Mutating a nanobody against a colicin D C-terminal domain

An arginine, long and positively charged, sits in a loop beside a leucine on the target, the colicin D C-terminal domain-containing protein from Duganella. That loop, a short strand and a nearby helix form the site facing a 115-residue nanobody. Every structure and outcome here reflects how a prediction model sees the interface, and none is a laboratory measurement.

Target sequence: MNTGYRWMHFRMKRLQHTFRHARNFGVLGTSNKNTLAAFRRALLAHIASPHTTVLEGYYRNRPVTHFIDLRSGLNVMRGADGYYLSGWRLNERQFGCLLNSGRVGGAKS

Starting nanobody: QVQLQESGGGLVQPGGSLRLSCAASGSIEDFDFDGWYRQPPGKQREWVATITRDGVLHYADSVKGRFAISRDNAKNTVYLQMNDLKPEDTAVYYCNALFRGRLSWGQGTQVTVSS

Predicted starting complex, target first:
Amino acid sequence: MNTGYRWMHFRMKRLQHTFRHARNFGVLGTSNKNTLAAFRRALLAHIASPHTTVLEGYYRNRPVTHFIDLRSGLNVMRGADGYYLSGWRLNERQFGCLLNSGRVGGAKS
Amino acid sequence: QVQLQESGGGLVQPGGSLRLSCAASGSIEDFDFDGWYRQPPGKQREWVATITRDGVLHYADSVKGRFAISRDNAKNTVYLQMNDLKPEDTAVYYCNALFRGRLSWGQGTQVTVSS
């Protein structure tokens, strides 16, 4: 399967910062070398999956590519620079907002 | 390019029902999702309901249990069944769809709930 646009780069600091979301991607336990590697692999698998819908939009007014699993609300965001930004399972309001306008965040805290 | 056309709006008394239709120019089976939104007078457009390609249904809390989204692939149409209507449901209702990375919107249909 050609997934030329379904890849992203990582900054370790960003991956560590967003590890609080790792359980959304099936990665359990505390942040360490092994669980961070598992988290990175899970994020790559998510964006490569044919079940994941690609939607251009915004995160807190930053342009991003959303990789949204419409079945579950699980979303991963890649910045315009091609780097992983964040990801988590959207609640119902966030999910509706994403599908309305491509936006996550920015309207409240 | 997908074209969408809403119909079925009108004036209805509180407690009444309406079914909105969203007819599509493309095959709705190929859309990543179809959704319904509404814009109440003087307010921003708000999400109502979504049906995904895989048939998963999502609803805003304000309409759960009263509204039902569905689709009929043979008629190439997405429906919003609205029951137990209330004055706060008064709005212009829009449908949308995502196909090949592009969102398309209908022109809207007015729903007015008034005694």
């Amino acid at each position: 399967m050609n997934t030329g646009y379904r890849w992203m780069h990582f900054r370790m600091k960003r991956l560590q910062h967003t590890f609080r979301h790792a359980r959304n991607f099936g990665v359990l336990g505390t942040s360490n070398k092994n669980t961070l590697a598992a988290f990175r692999r899970a994020l790559l698998a998510h964006i490569a999956s044919p079940h994941t819908t690609v939607l251009e939009g915004y995160y807190r007014n930053r342009p991003v590519t959303h990789f949204i699993d419409l079945r579950s609300g699980l979303n991963v965001m890649r910045g315009a620079d091609g780097y992983y930004l964040s990801g988590w399972r959207l609640n119902e309001r966030q999910f509706g907002c994403l599908l309305n306008s491509g936006r996550v965040g920015g309207a409240k805290s | 390019q997908v074209q969408l056309q809403e119909s079925g709006g009108g004036l209805v008394q509180p407690g009444g029902s309406l079914r909105l239709s969203c007819a599509a120019s493309g095959s709705i089976e190929d859309f990543d999702f179809d959704g319904w939104y509404r814009q109440p007078p003087g307010k921003q457009r708000e999400w109502v309901a979504t049906i995904t390609r895989d048939g998963v249904l999502h609803y805003a809390d304000s309409v759960k249990g009263r509204f039902a989204i569905s689709r009929d692939n043979a008629k190439n149409t997405v429906y919003l069944q609205m029951n137990d209507l209330k004055p706060e449901d008064t709005a212009v209702y829009y449908c949308n769809a995502l196909f090949r990375g592009r969102l398309s919107w209908g022109q809207g249909t007015q729903v007015t709930v008034s005694s």

Residues are numbered sequentially along each chain, not by an antibody convention. Each mutant is made from, and compared with, the template, meaning the best design so far. Mutations are always in the nanobody, either in its variable loops (CDR1, CDR2 and CDR3) or in the supporting framework.

1. Phe33Trp, in CDR1, is predicted to be deleterious. In the template, the phenyl ring lies against the target's Leu70 and Leu99, linking the loop and the helix through hydrophobic contact. With tryptophan, the nanobody has no reliably modelled position on the target. The larger indole may not suit the space between these leucines, so being aromatic is apparently not enough. The starting design remains the template.

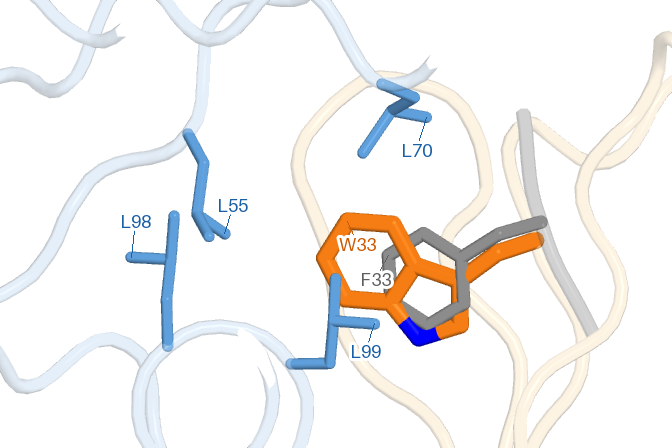
Phe33Trp near the target's Leu55, Leu70, Leu98 and Leu99, with the old side chain in gray, the new one in orange and target residues in blue. Throughout, dashed lines are the polar contacts of just the one model drawn; the discussion ignores those that don't recur across predictions.

2. With Gly101Asp, in CDR3, predicted affinity decreases. The glycine only grazes the target's Val54, and the mutant yields no dependable complex. Aspartate brings a charge near a nonpolar residue and restricts a backbone that glycine leaves flexible. Either could be costly, but so faint a contact cannot settle the cause. Glycine stays.

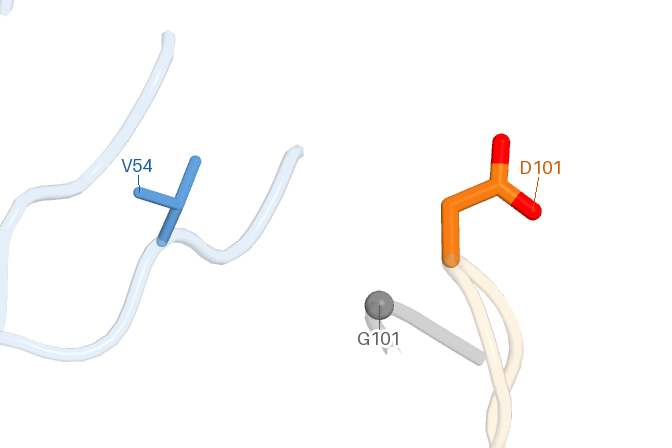
Gly101Asp, laid onto the template's pose, beside the target's Val54.

3. Gly101Pro is expected to reduce affinity. The marginal contact with the target's Val54 again gives way to an uncertain placement of the nanobody. Proline is uncharged, so charge cannot explain both results at this position. A reading that fits both is that CDR3 needs glycine's backbone freedom, or its lack of bulk. The template is unchanged.

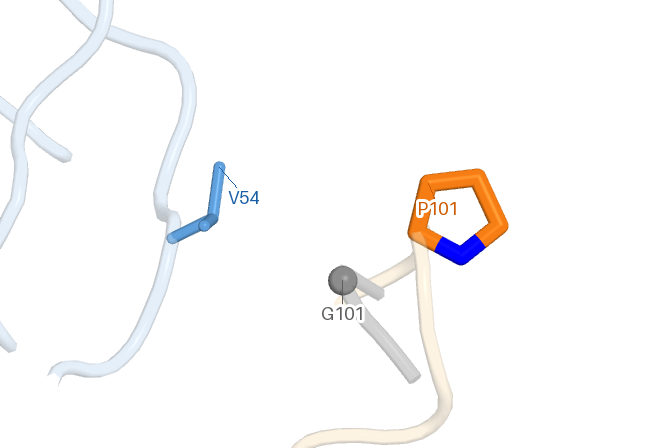
Gly101Pro, superimposed on the template's pose, with the target's Val54.

4. Thr50Asn/Tyr59Trp, both in CDR2, is predicted to diminish binding. Thr50 rests on the target's Leu99, while Tyr59 only brushes the target's Glu92. The mutant has no trustworthy binding geometry. Asparagine lacks the methyl group that threonine can offer a leucine, and tryptophan adds bulk at the edge of the site, but their effects cannot be separated. Neither is kept.

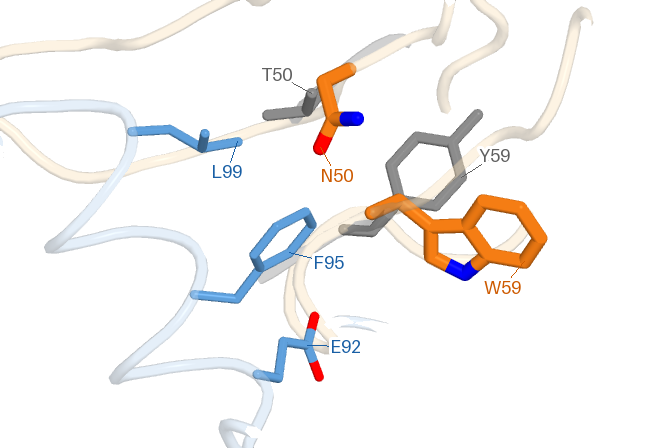
Thr50Asn/Tyr59Trp with the target's Glu92, Phe95 and Leu99.

5. For Asp32Asn, in CDR1, the modelled interaction gets weaker. Asp32 lies against Thr53 on the target's strand, and with asparagine the complex can no longer be placed with confidence. The two side chains have almost the same shape, which suggests that the carboxylate's charge or hydrogen-bonding pattern matters. The contact with the threonine does not reveal why. Aspartate is retained.

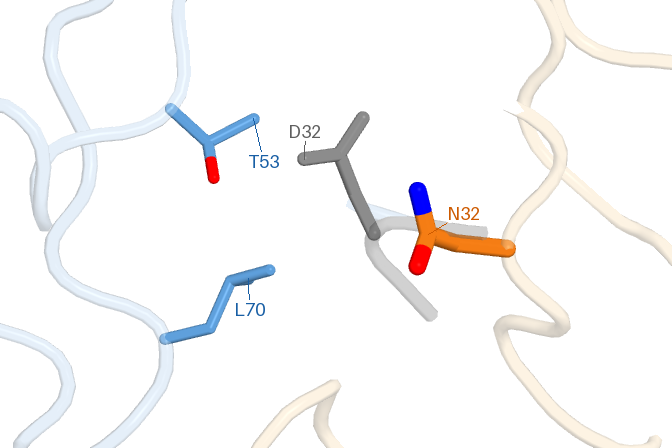
Asp32Asn, laid onto the template's pose, near the target's Thr53 and Leu70.

6. Phe33Pro is predicted to be deleterious. The ring that touches the target's Leu70 and Leu99 is gone, and no convincing arrangement of the two chains emerges. Proline has a much shorter reach and also constrains the CDR1 backbone. Taken with the tryptophan mutant, this suggests that the position needs something close to phenylalanine's size and shape. Phe33 stays.

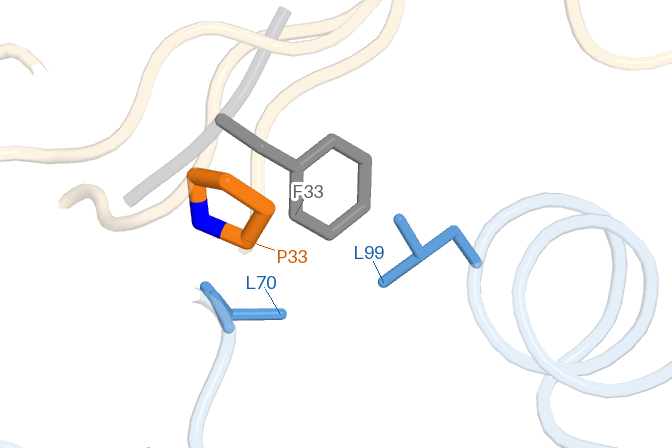
Phe33Pro facing the target's Leu70 and Leu99.

7. Val56Phe, in CDR2, is predicted to boost binding. Both side chains contact the target's Arg71, but a phenyl ring offers a broader surface to the arginine's aliphatic stem and flat guanidinium group. It may also allow a cation–π interaction, the attraction between a positive charge and an aromatic face. Elsewhere, the nanobody's framework Tyr37 shifts a hydrogen bond from the backbone of the target's Leu99 to that of Gly96. This mutant becomes the template.

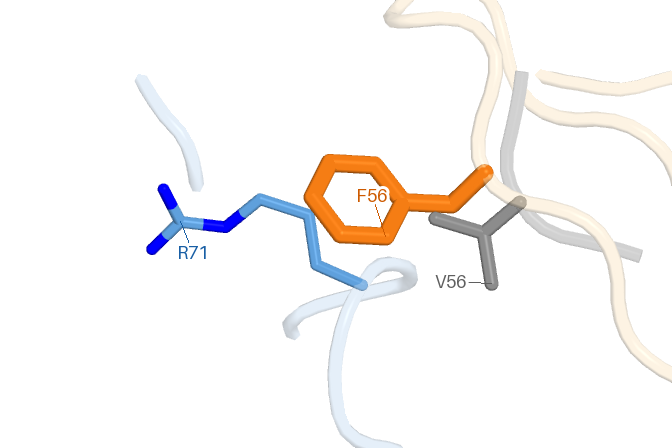
Val56Phe against the target's Arg71.

8. With Phe56Trp, predicted affinity decreases sharply. Phenylalanine sits against the target's Arg71, whereas the tryptophan mutant has no well-defined place on the target. Tryptophan is usually a good partner for arginine, so the likelier problem is geometry: its fused rings may be too wide for this spot. Phe56 is retained.

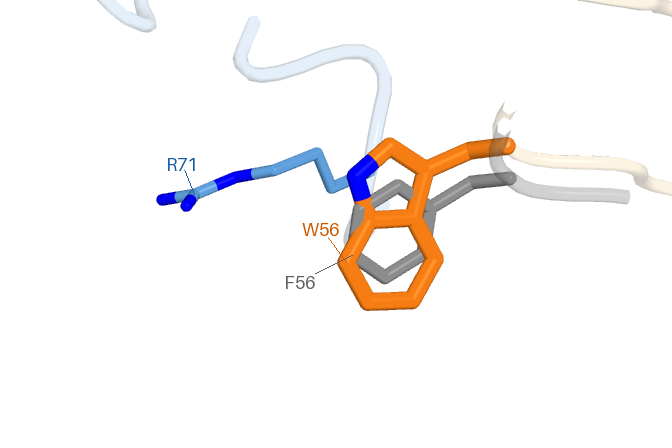
Phe56Trp beside the target's Arg71.

9. His58Lys, in CDR2, is expected to enhance affinity greatly. Histidine contacts the target's Phe95 and hydrogen-bonds to the backbone of its Leu70. Lysine gives up that bond but keeps the Phe95 contact, for which its long hydrocarbon stem is well suited. Meanwhile the nanobody's Asp54 forms a salt bridge with the target's Arg71. The flexible lysine may let CDR2 settle where those charges can pair, so the benefit could lie largely at a neighboring residue. The template now carries Val56Phe/His58Lys.

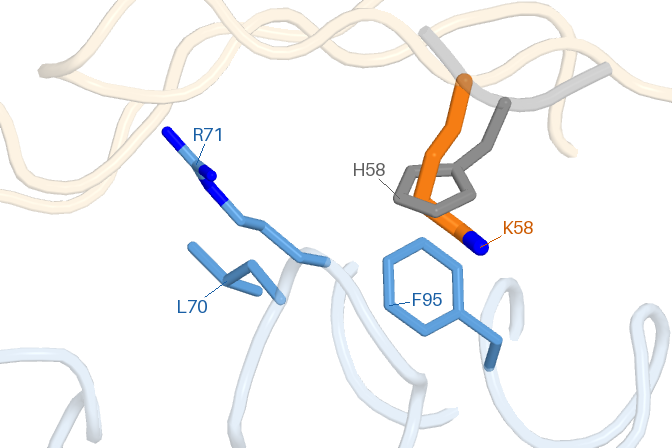
His58Lys with the target's Leu70, Arg71 and Phe95.

10. Phe56Asp/Asn96Met, spanning CDR2 and CDR3, is predicted to be strongly deleterious. Asp56 still touches the target's Arg71 but forms no salt bridge, and the one from Asp54 disappears. Met96 leans on the target's Leu99 without asparagine's hydrogen bond to its backbone. The nanobody's Tyr37 gains contact with that leucine, but Thr50 loses it, and the nanobody's Leu98 leaves the target's Leu55. Either mutation could drive the loss, and neither is carried forward.

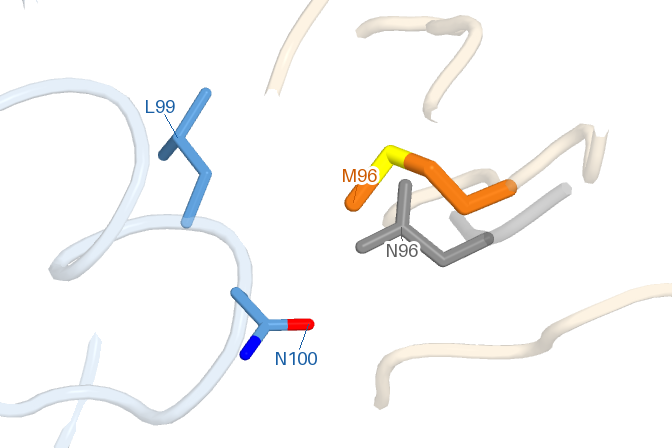
Asn96Met near the target's Leu99 and Asn100.

11. The modelled interaction gets weaker with Leu98Val, in CDR3. Valine still meets the target's Leu55, though with a shorter side chain. The nanobody's Tyr37 moves its contact and backbone hydrogen bond from the target's Gly96 to Leu99, and Phe33 picks up the target's Thr53. Leucine's extra reach may let it meet the strand while the rest of the nanobody stays well seated on the helix. Leucine stays.

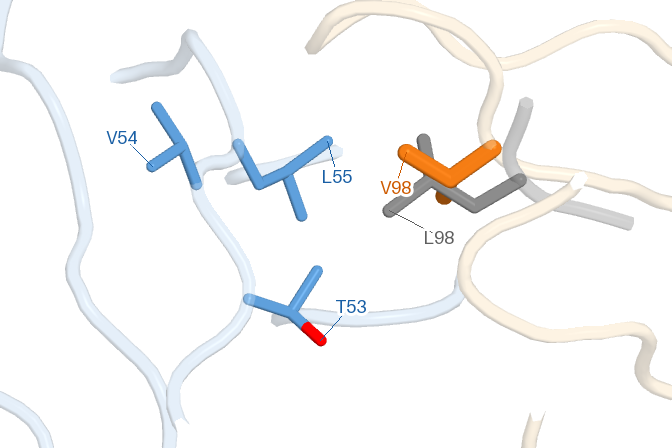
Leu98Val beside the target's Thr53, Val54 and Leu55.

12. Leu57Ile, in CDR2, is predicted to diminish binding. Neither residue makes a lasting contact with the target, so the contacts do not explain the result. Isoleucine branches closer to the backbone and might alter how the loop presents its neighbors, Phe56 and Lys58. The template keeps Leu57.

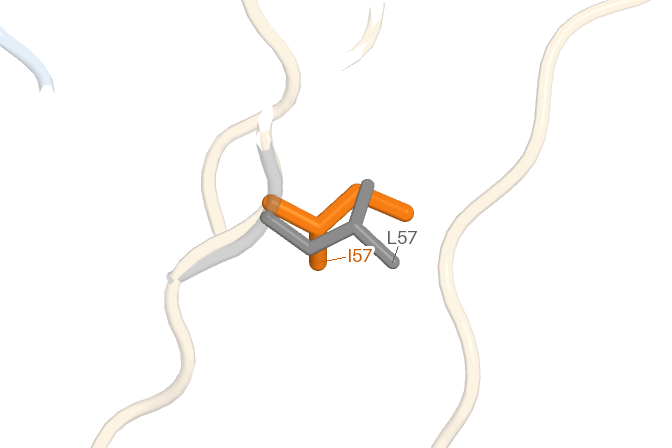
Leu57Ile, with no target residue close enough to be drawn.

13. Phe56Gln is expected to reduce affinity substantially. Glutamine still lies against the target's Arg71, but the salt bridge between that arginine and the nanobody's Asp54 is lost, as it is in the mutant carrying Asp56. A flexible polar side chain may support the arginine less well than a rigid ring does. Simply touching Arg71 appears insufficient, and Phe56 stays.

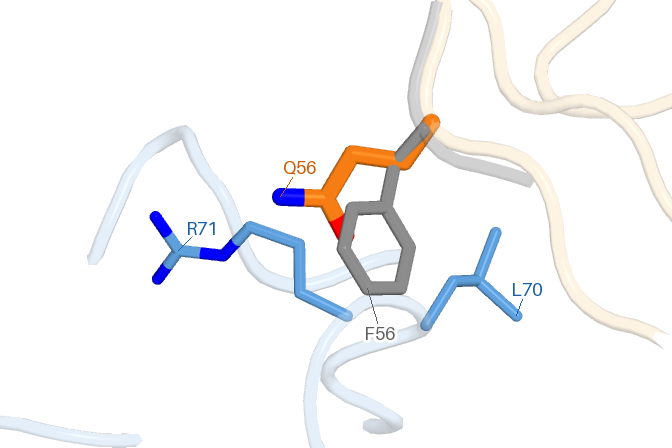
Phe56Gln with the target's Leu70 and Arg71.

14. For Asp32Ser, predicted affinity decreases. The shorter serine does not maintain contact with the target's Thr53, and neighboring Phe33 comes away from the target's Leu70 and Leu99. Tyr37 loses its hydrogen bond to the target's Gly96 backbone. New contacts appear, with Tyr37 on the target's Leu99 and framework Arg45 hydrogen-bonding to the target's Asn100, but they apparently do not compensate. Asp32 may help position CDR1, and it is retained.

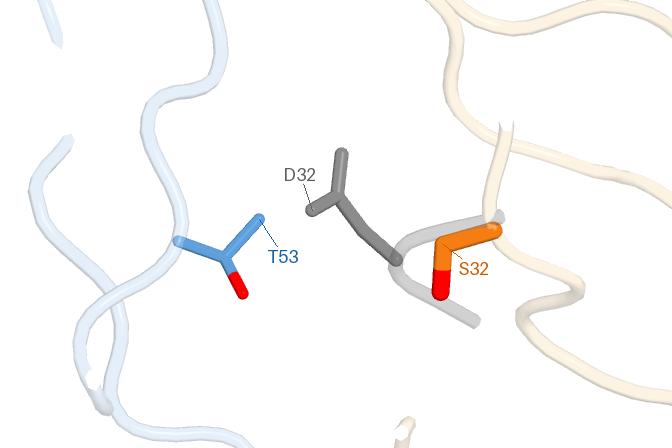
Asp32Ser near the target's Thr53.

15. Asp32Ile is predicted to diminish binding markedly. Isoleucine also fails to hold the target's Thr53, which the nanobody's Leu98 now touches. Tyr37 leaves the target's Gly96 for Leu99 and loses its hydrogen bonds to the backbones of Gly96 and Asn100, although Arg45 gains one to Asn100. An amide, a small alcohol and a hydrocarbon all fall short of aspartate here, consistent with a role for the carboxylate itself. The template is unchanged.

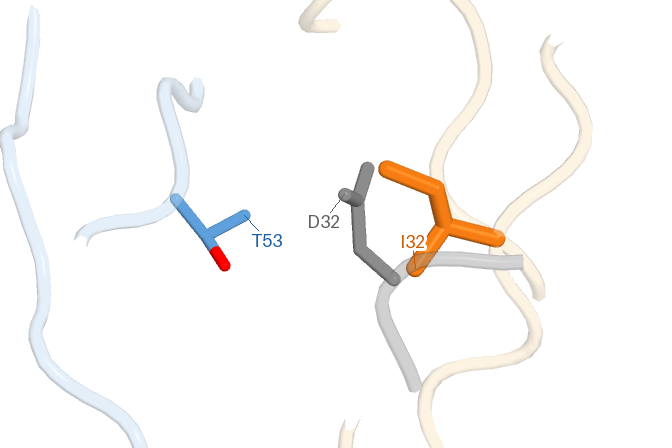
Asp32Ile near the target's Thr53.

16. Phe56Tyr is predicted to be neutral. Tyrosine rests on the target's Arg71 as phenylalanine does, and no other contacts change. The shared six-membered ring probably does the work, while the added hydroxyl is tolerated without evident benefit. Phenylalanine remains in the template.

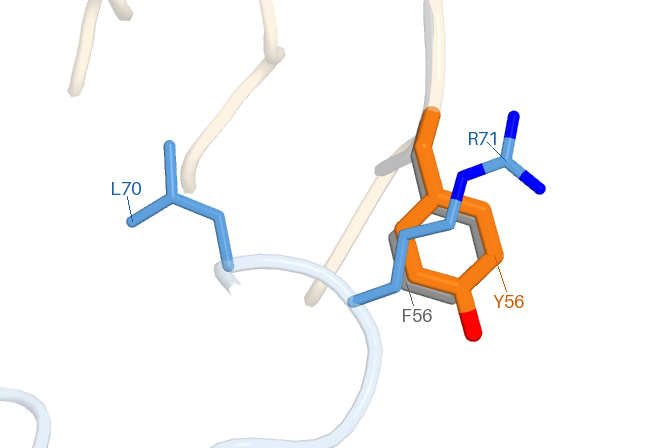
Phe56Tyr with the target's Leu70 and Arg71.

17. With Tyr59Arg/Asn96Arg, the modelled interaction gets much weaker. In the template, Tyr59 skims the target's Glu92 and Asn96 hydrogen-bonds to the backbone of the target's Leu99. The mutant gives no credible docking arrangement. Arg59 might in principle pair with the glutamate, while Arg96 puts a long, charged side chain where a compact amide fits. The cost cannot be assigned to either alone, and both are dropped.

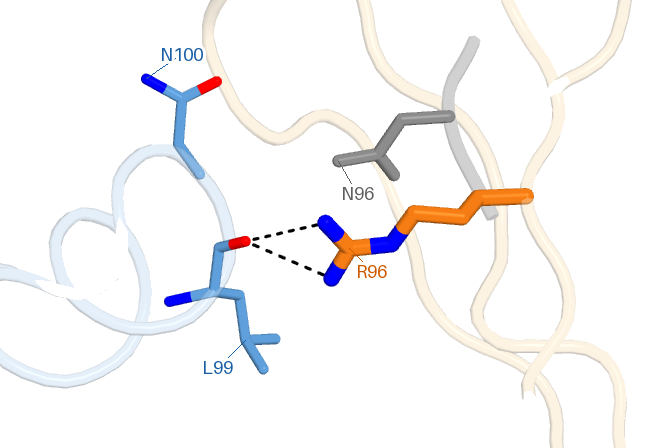
Asn96Arg beside the target's Leu99 and Asn100.

18. Thr52Ser/Phe99Ser, in CDR2 and CDR3 respectively, is predicted to be beneficial. Lacking threonine's methyl group, Ser52 only grazes the target's Leu70, and Phe56 now contacts that leucine as well as Arg71. The smaller residue may make room for the ring. The nanobody's position 99 has no persistent target contact before or after, so any effect there is probably indirect. Neither mutation can be credited alone, and both join the template.

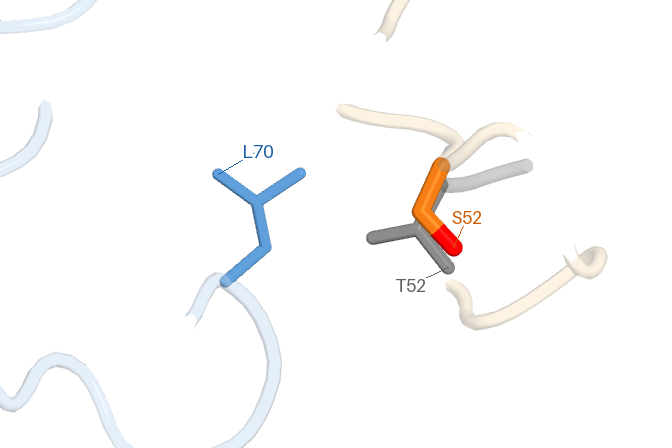
Thr52Ser next to the target's Leu70.

19. Phe56Leu is expected to reduce affinity. Leucine keeps contact with the target's Leu70 and Arg71, but Lys58 moves its hydrogen bond from the backbone of Arg71 to that of Leu70, and Tyr37 gains contact with the target's Leu99. Since valine also trails phenylalanine here, a flat aromatic face seems to suit the arginine better than a branched aliphatic group. Phe56 is retained.

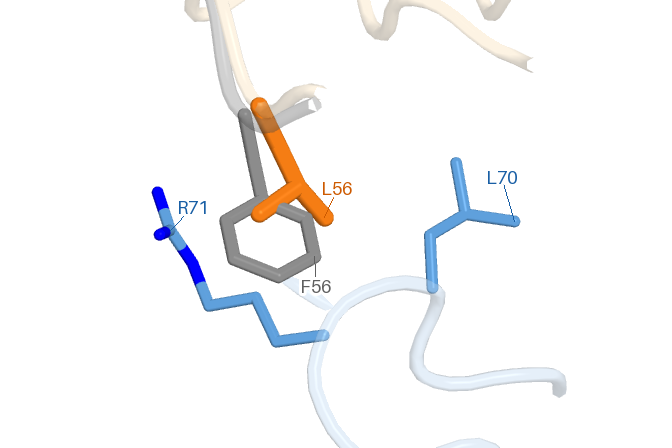
Phe56Leu against the target's Leu70 and Arg71.

The best design overall is Val56Phe/His58Lys/Thr52Ser/Phe99Ser. Its interface is modelled with confidence, and its predicted affinity is far higher than that of the starting nanobody.

Final nanobody: QVQLQESGGGLVQPGGSLRLSCAASGSIEDFDFDGWYRQPPGKQREWVATISRDGFLKYADSVKGRFAISRDNAKNTVYLQMNDLKPEDTAVYYCNALSRGRLSWGQGTQVTVSS

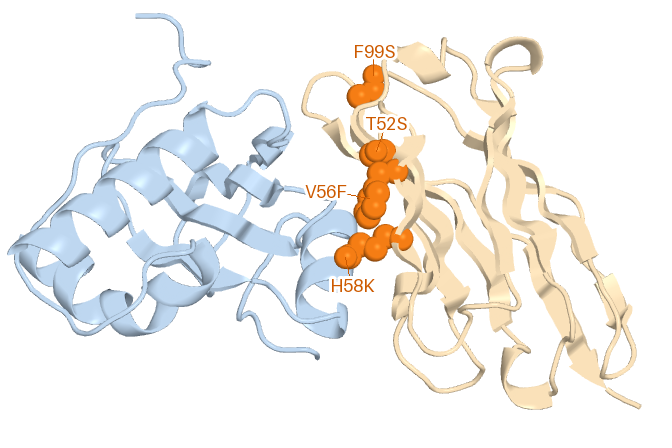
The whole final complex, with the target in pale blue, the nanobody in pale orange and the side chains that differ from the start as orange spheres.

At the target's Leu70–Arg71 loop, the predictions favor a single aromatic ring at nanobody position 56, either phenylalanine or tyrosine. Beside it, Asp54 pairs with the arginine's charge, and Lys58 hydrogen-bonds to its backbone while lying against the target's Phe95. Serines at nanobody positions 52 and 99 are favored as a pair.

The target's leucines call for closely sized nonpolar partners: Phe33 for Leu70 and Leu99, and the nanobody's Leu98 for Leu55. Along the helix, the modelled interface uses Trp47 against the target's Glu92, Phe95 and Gly96, and Thr50 against its Leu99. Tyr37, Asn96 and Trp105 hydrogen-bond to the target's backbone around Gly96, Leu99 and Asn100. None of these helix-facing residues is mutated alone, so their individual importance is inferred from the structure.

The predictions also favor keeping the nanobody's Asp32, Leu57 and Gly101, even though the last two make little or no direct contact. They disfavor tryptophan at position 33 or 56, proline at 33 or 101, glutamine or an aliphatic side chain at 56, and shortening the nanobody's leucine at 98.